Q: The target is an HPr-rel-A system PqqD family peptide chaperone from unclassified Comamonadaceae, and the binder is an antibody Fv. How does the starting design sit on it?
Target: MTVLAELRYRVRPVCRLQWEFWNDEYVVFEEASGQTHQLDPLHAFVLQLLSEEAQTSSAVLQAVSEPQFAPDVLHLKAQLKTIFTEFEAAGLLESVAP
Starting heavy-chain and light-chain variable domains: VH: EVQLVESGAEVKKPGASVKVSCKASGYTFILDDIHWVRQAPGQRLEWMGWILAFQGEAKYSQKFQDRVTITRDTSASTAYMELSSLRSEDTAIYYCARYRPVPSRDPDDSRIRYKPYWGQGTLVTVSS VL: QSALTQPASVSGSPGQSITISCTGTSSDIGDYSYVSWFQQHPGKAPKLMLYDVIKADSGVSSRFSGSKSGNTASLTISGLQAEDEADYYCSSLTSNGYVVFGGGTKLTVL

A: Numbering here runs sequentially along each chain. The heavy-chain does most of the work. Its first CDR loop lies over the target's F45, Q48 and L49, its second reaches toward Q68 and F69, and its third runs along the helices from E52 to A63. The light-chain mainly meets Q68. Structures and outcomes alike are computed, not measured: a structure prediction model scores each interface, and that score is the basis for every call on binding. Whether any of these designs really binds is unknown.

Q: Take heavy-chain Y27L + light-chain L93F first. Y27, in CDR-H1, lies against the target's W19, while L93, in CDR-L3, has no steady contact. What happens?

A: The double mutant is predicted to strengthen binding, so both mutations enter the reference. L27 has no steady target contact, and F93 only grazes the target's E66. These contacts don't explain the gain, and the pair can't be separated here.

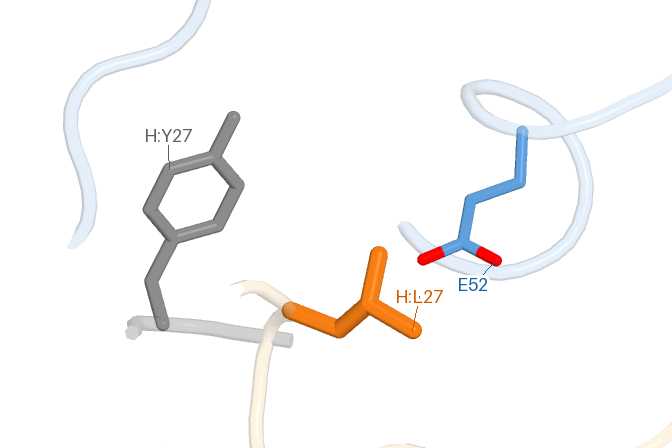
Heavy-chain Y27L, with the old side chain in gray, the new one in orange and the target's E52 in blue. In every panel, a dashed line is a polar contact in that particular model; the text follows the consensus of the predictions, so the two can differ.

Q: Next is heavy-chain L31F + A53K. L31, in CDR-H1, touches the target's F45, Q48, L49 and E52; A53, in CDR-H2, touches nothing steadily. Does a larger ring beside a new positive charge help?

A: This mutant scores below the reference, which stays as it was. K53 does gain a salt bridge with the target's E66 and a hydrogen bond to the backbone of A63. F31, however, keeps F45 and Q48, adds A44, and loses L49 and E52. Perhaps the bulkier ring fits less well, but the two mutations came together, so neither can be blamed alone.

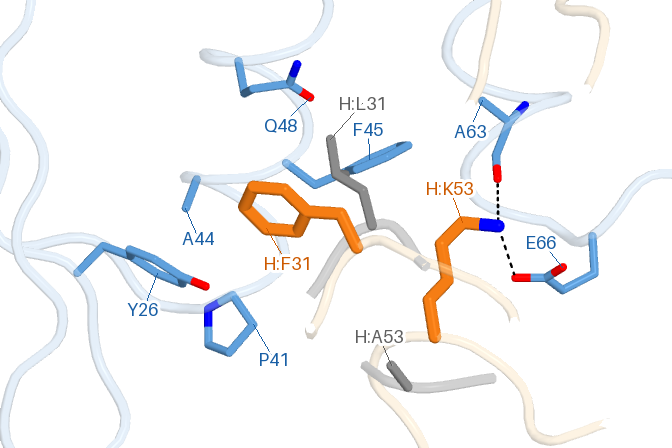
Heavy-chain L31F + A53K, with the target's Y26, P41, A44, F45, Q48, A63 and E66.

Q: What about heavy-chain D33N? In the starting pose D33, in CDR-H1, sits near the target's E66, and both are negative; in the reference it has no steady contact.

A: D33N is predicted to strengthen binding by a wide margin and becomes part of the reference. N33 itself makes only a light contact with the target's P67. The likely reason is charge: asparagine is close to aspartate in size but neutral, so it would no longer repel E66.

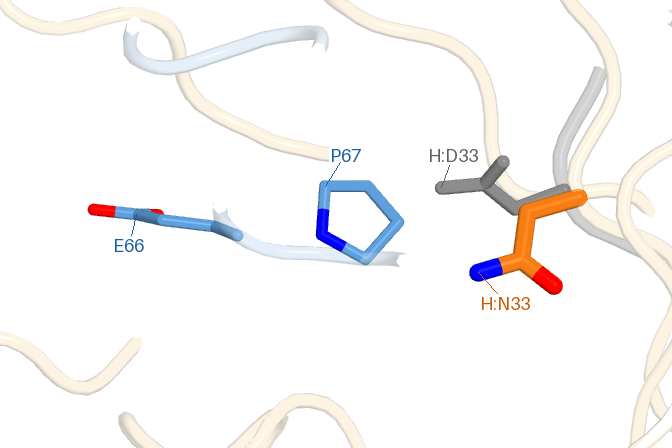
Heavy-chain D33N, with the target's E66 and P67.

Q: Now a charge swap in CDR-H2, heavy-chain E57K. E57 has only a slight contact with the target's Q68. Does lysine find more to do?

A: It finds a contact, yet the mutant scores far below the reference, and E57 stays. K57 lies against the target's F69, while I30 loses W19, T74 loses Y26, and F54 loses its backbone hydrogen bond to Y26. A positive charge may simply suit this spot poorly.

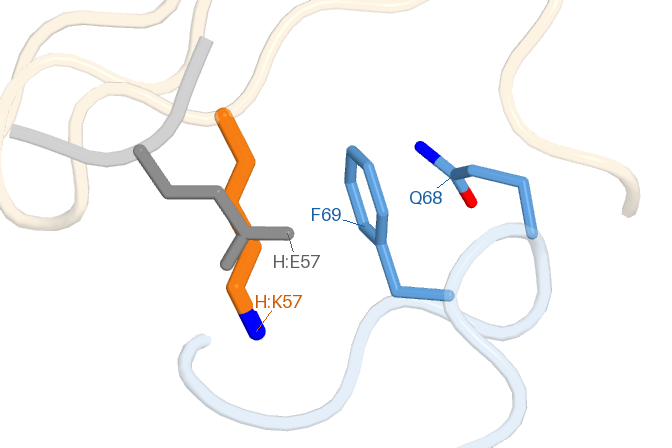
Heavy-chain E57K, with the target's Q68 and F69.

Q: And if the same side chain is removed altogether, as heavy-chain E57G?

A: No real change: E57G scores level with the reference, which is kept. G57 has no steady target contact, and I112 loses L49. Since glutamate can go at no predicted cost, the trouble with E57K probably comes from the lysine, not from the missing glutamate.

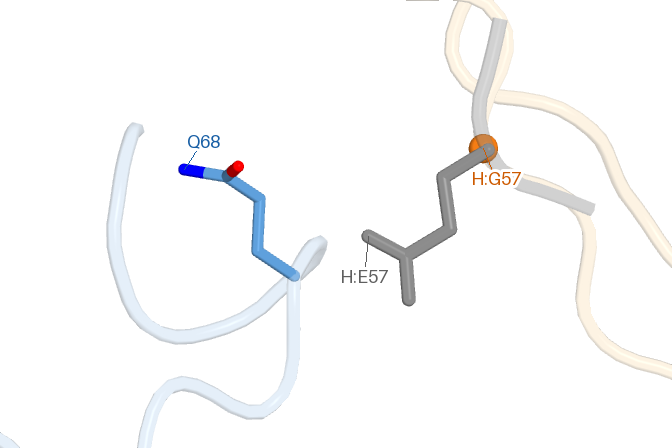
Heavy-chain E57G, with the target's Q68.

Q: Consider heavy-chain N33T + F54E. N33 lightly meets the target's P67. F54, in CDR-H2, lies against P41, L42 and F45, and its backbone hydrogen-bonds to Y26.

A: Binding is predicted to weaken greatly, so the reference keeps N33 and F54. Neither new side chain is placed with confidence, so their contacts can't be read. Putting a charged glutamate among P41, L42 and F45 is a plausible cause, though N33T may share in the loss.

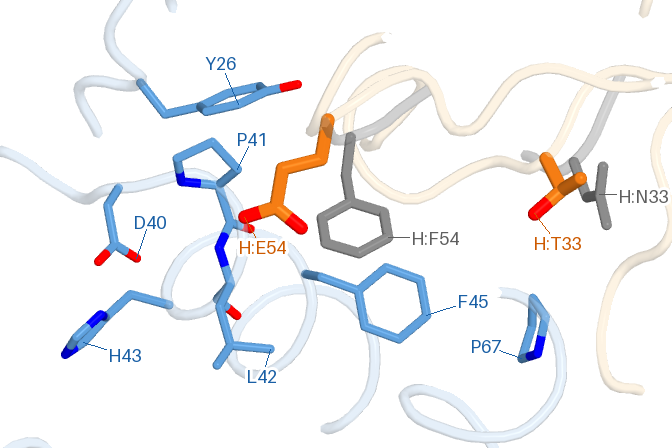
Heavy-chain N33T + F54E, with the target's Y26, D40, P41, L42, H43, F45 and P67.

Q: Heavy-chain T28S is a much smaller step, trimming one methyl group in CDR-H1. T28 touches the target's Q48. Does so little matter?

A: It does, according to the model: T28S scores above the reference and is carried forward. S28 still touches Q48. Elsewhere Q55 gains P41, while I30 loses A44, P103 loses Q55 of the target, and I112 loses L49. That mixed exchange doesn't explain the gain.

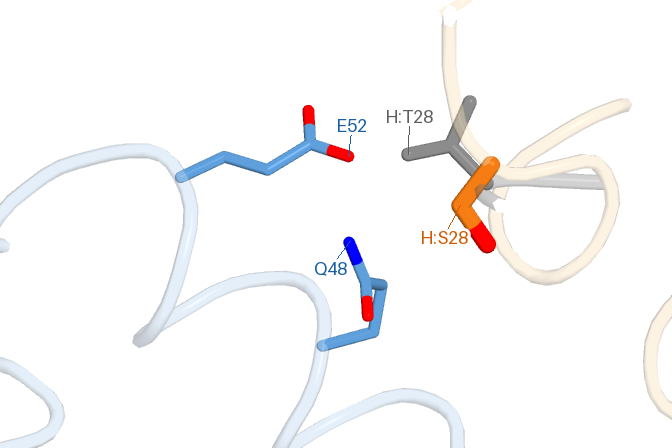
Heavy-chain T28S, with the target's Q48 and E52.

Q: Heavy-chain L27Y returns position 27 to its starting residue, leaving light-chain F93 in place. L27 has no steady contact. Is tyrosine now just as good?

A: Far from it: L27Y is predicted to weaken binding heavily, and L27 stays. Y27 has no steady contact either. Y114 gains a hydrogen bond to the target's E66, but R111 loses its salt bridge with that residue, F54 loses L42 and Q55 loses P41. This test isolates position 27 and favors leucine there, perhaps through an indirect effect on the neighboring loops.

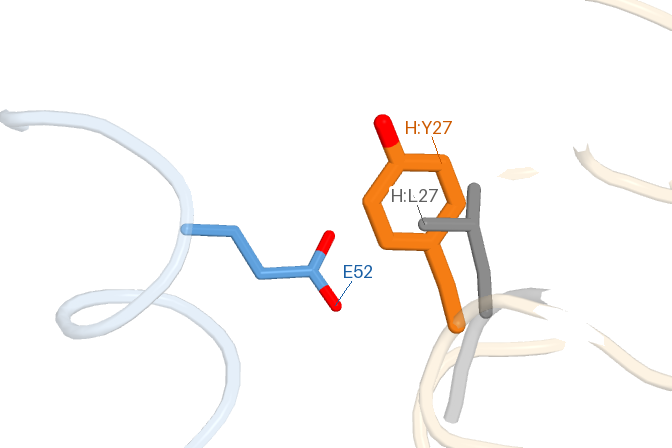
Heavy-chain L27Y, with the target's E52.

Q: Then heavy-chain Q55M. Q55, in CDR-H2, touches the target's P41. Does a more hydrophobic side chain gain anything?

A: Nothing that shows in the score, which matches the reference, so Q55 is kept. M55 holds P41 and adds F69, but the extra hydrophobic contact brings no predicted benefit.

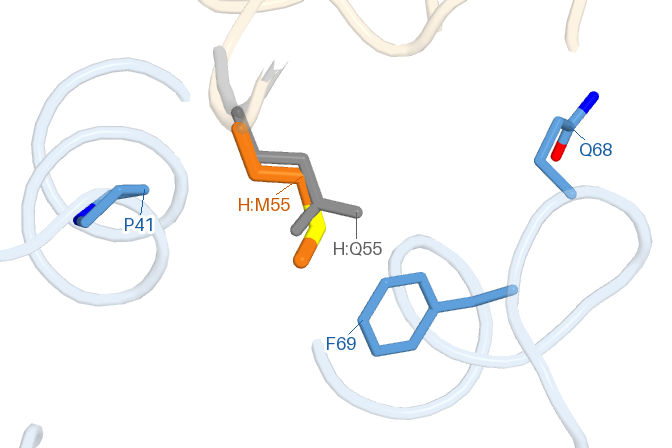
Heavy-chain Q55M, with the target's P41, Q68 and F69.

Q: How about heavy-chain R113Y, in CDR-H3, where R113 has no steady target contact?

A: The mutant and the reference come out about even, and R113 remains. Y113 doesn't touch the target steadily either. Q55 loses P41, I112 loses A63 and R111 loses its salt bridge with E66, yet the prediction barely moves. With no direct contact before or after, a neutral result is unsurprising.

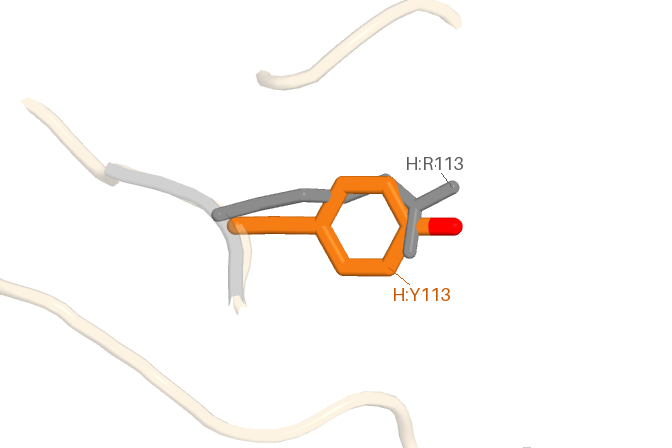
Heavy-chain R113Y, with no target residue close enough to be drawn.

Q: Heavy-chain L31I + light-chain S95L comes next. L31 still covers the target's F45, Q48, L49 and E52, and S95, in CDR-L3, has no steady contact. Is isoleucine a fair substitute?

A: Not in this pairing, which scores far below the reference; L31 and S95 stay. I31 keeps F45, Q48 and L49 but loses E52, and L95 only skims E66. R111's salt bridge with E66 is lost too. Isoleucine's different shape may fit less well, but the light-chain mutation could also contribute.

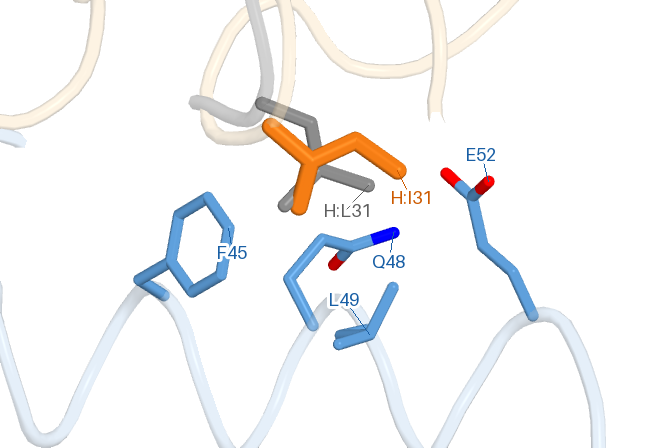
Heavy-chain L31I, with the target's F45, Q48, L49 and E52.

Q: What does heavy-chain P103D + light-chain G97K do? P103, in CDR-H3, lies against the target's E53, and G97, in CDR-L3, has no steady contact.

A: The pair is predicted to weaken binding, leaving the reference unchanged. D103 forms a salt bridge with the target's R8 but also sits close to the negative E53, and K97 reaches E66. The whole pose shifts as well. Repulsion between D103 and E53 may offset the new bridge, though the two mutations can't be told apart.

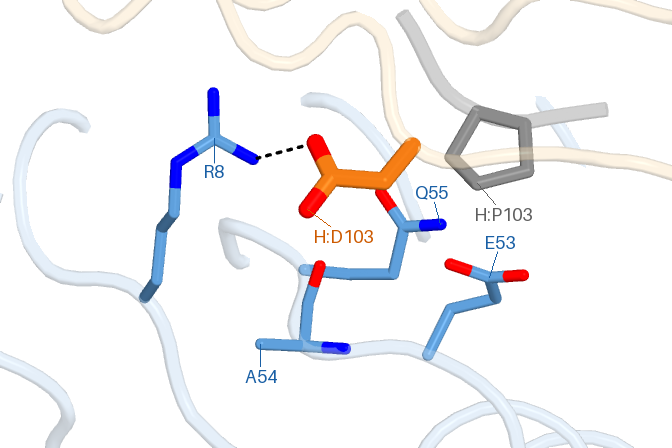
Heavy-chain P103D, with the target's R8, E53, A54 and Q55.

Q: Heavy-chain I30S tests polarity in CDR-H1. I30 lies against the target's W19, Y26 and Q48. Can serine hold that place?

A: Apparently not, as I30S scores far below the reference and I30 is retained. S30 makes a hydrogen bond to Q48 but gives up W19 and Y26. The likely reason is that a small polar side chain can't replace the hydrophobic cover over those two aromatic residues.

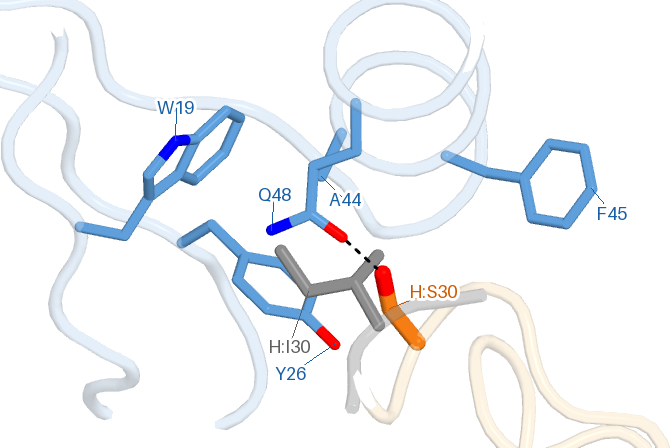
Heavy-chain I30S, with the target's W19, Y26, A44, F45 and Q48.

Q: Heavy-chain F54W keeps an aromatic ring but enlarges it. F54 touches the target's P41, L42 and F45, with its backbone hydrogen-bonded to Y26. Is bigger better?

A: Neither better nor worse: F54W is predicted to bind about as well as the reference, so F54 stays. W54 keeps all three side-chain contacts and adds V64, while the backbone hydrogen bond disappears and the pose shifts. Both residues are large and aromatic, which probably suits this hydrophobic patch.

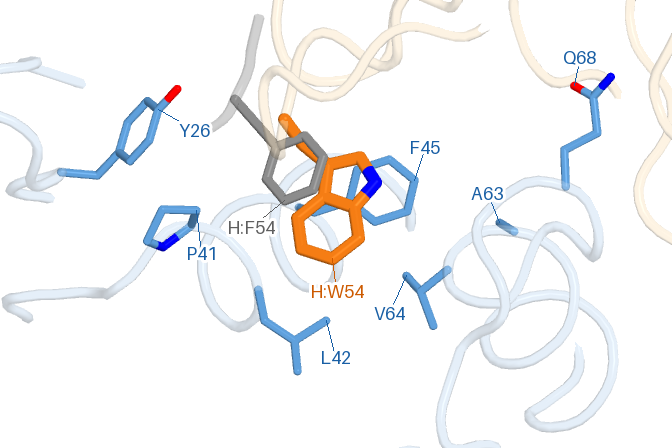
Heavy-chain F54W, with the target's Y26, P41, L42, F45, A63, V64 and Q68.

Q: Last, heavy-chain L31I + R111K. L31 has the contacts already described, and R111, in CDR-H3, touches the target's Q62 and forms a salt bridge with E66.

A: This mutant falls far below the reference, which keeps both residues. I31 retains all four of L31's contacts. K111 keeps its positive charge but only brushes A59 and Q62, without the bridge to E66. Losing that bridge may matter, but L31I is present too, so the cause stays open.

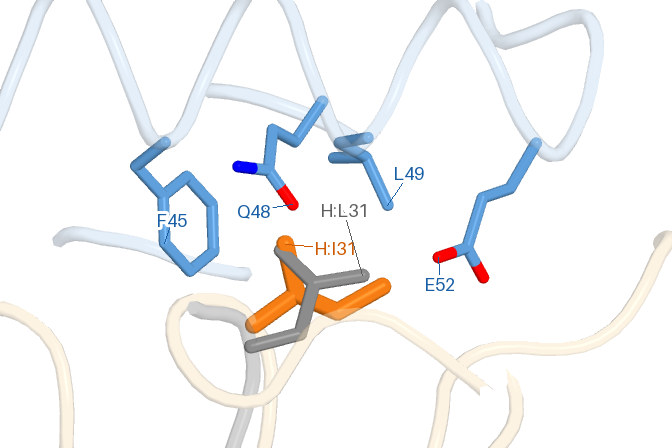
Heavy-chain L31I, with the target's F45, Q48, L49 and E52.

Q: So which design ends up best, and what does this target want from a binder?

A: The best is the reference carrying heavy-chain Y27L, T28S and D33N with light-chain L93F, predicted to bind far better than the start.
Final heavy-chain and light-chain variable domains: VH: EVQLVESGAEVKKPGASVKVSCKASGLSFILDNIHWVRQAPGQRLEWMGWILAFQGEAKYSQKFQDRVTITRDTSASTAYMELSSLRSEDTAIYYCARYRPVPSRDPDDSRIRYKPYWGQGTLVTVSS VL: QSALTQPASVSGSPGQSITISCTGTSSDIGDYSYVSWFQQHPGKAPKLMLYDVIKADSGVSSRFSGSKSGNTASLTISGLQAEDEADYYCSSFTSNGYVVFGGGTKLTVL

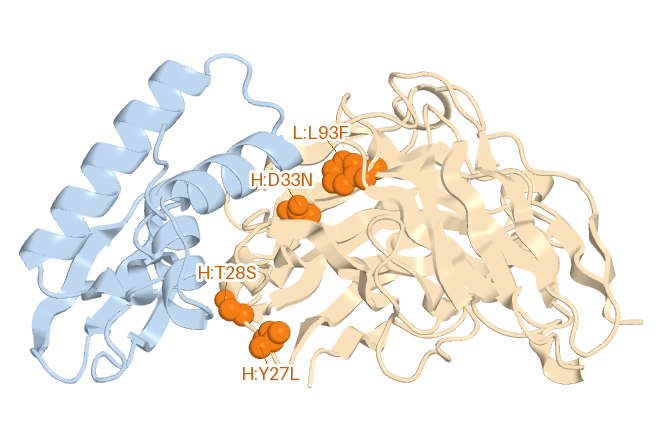
The whole final complex, target in pale blue and binder in pale orange, with the side chains that differ from the start as orange spheres.

The predictions favor a hydrophobic heavy-chain surface over the target's W19, Y26, P41, L42 and F45. Position 30 wants isoleucine rather than serine, and position 54 a large aromatic, phenylalanine or tryptophan; glutamate there fared badly, though alongside N33T. Leucine is the safest choice at 31, since phenylalanine and isoleucine appeared only in weaker mutants, always with a second mutation. Leucine at 27 and serine at 28 are favored for reasons the contacts don't show.

Charge needs care. Near the target's E66, neutral asparagine at 33 is favored over aspartate, and arginine at 111 is worth keeping for its salt bridge, though its value was never isolated. Avoid lysine at 57, where glycine does no harm, and be wary of aspartate at 103 beside E53. Positions 55 and 113 tolerate the changes tried. A new contact alone is a poor guide: K53, K57 and D103 all gained one in mutants predicted to bind less well.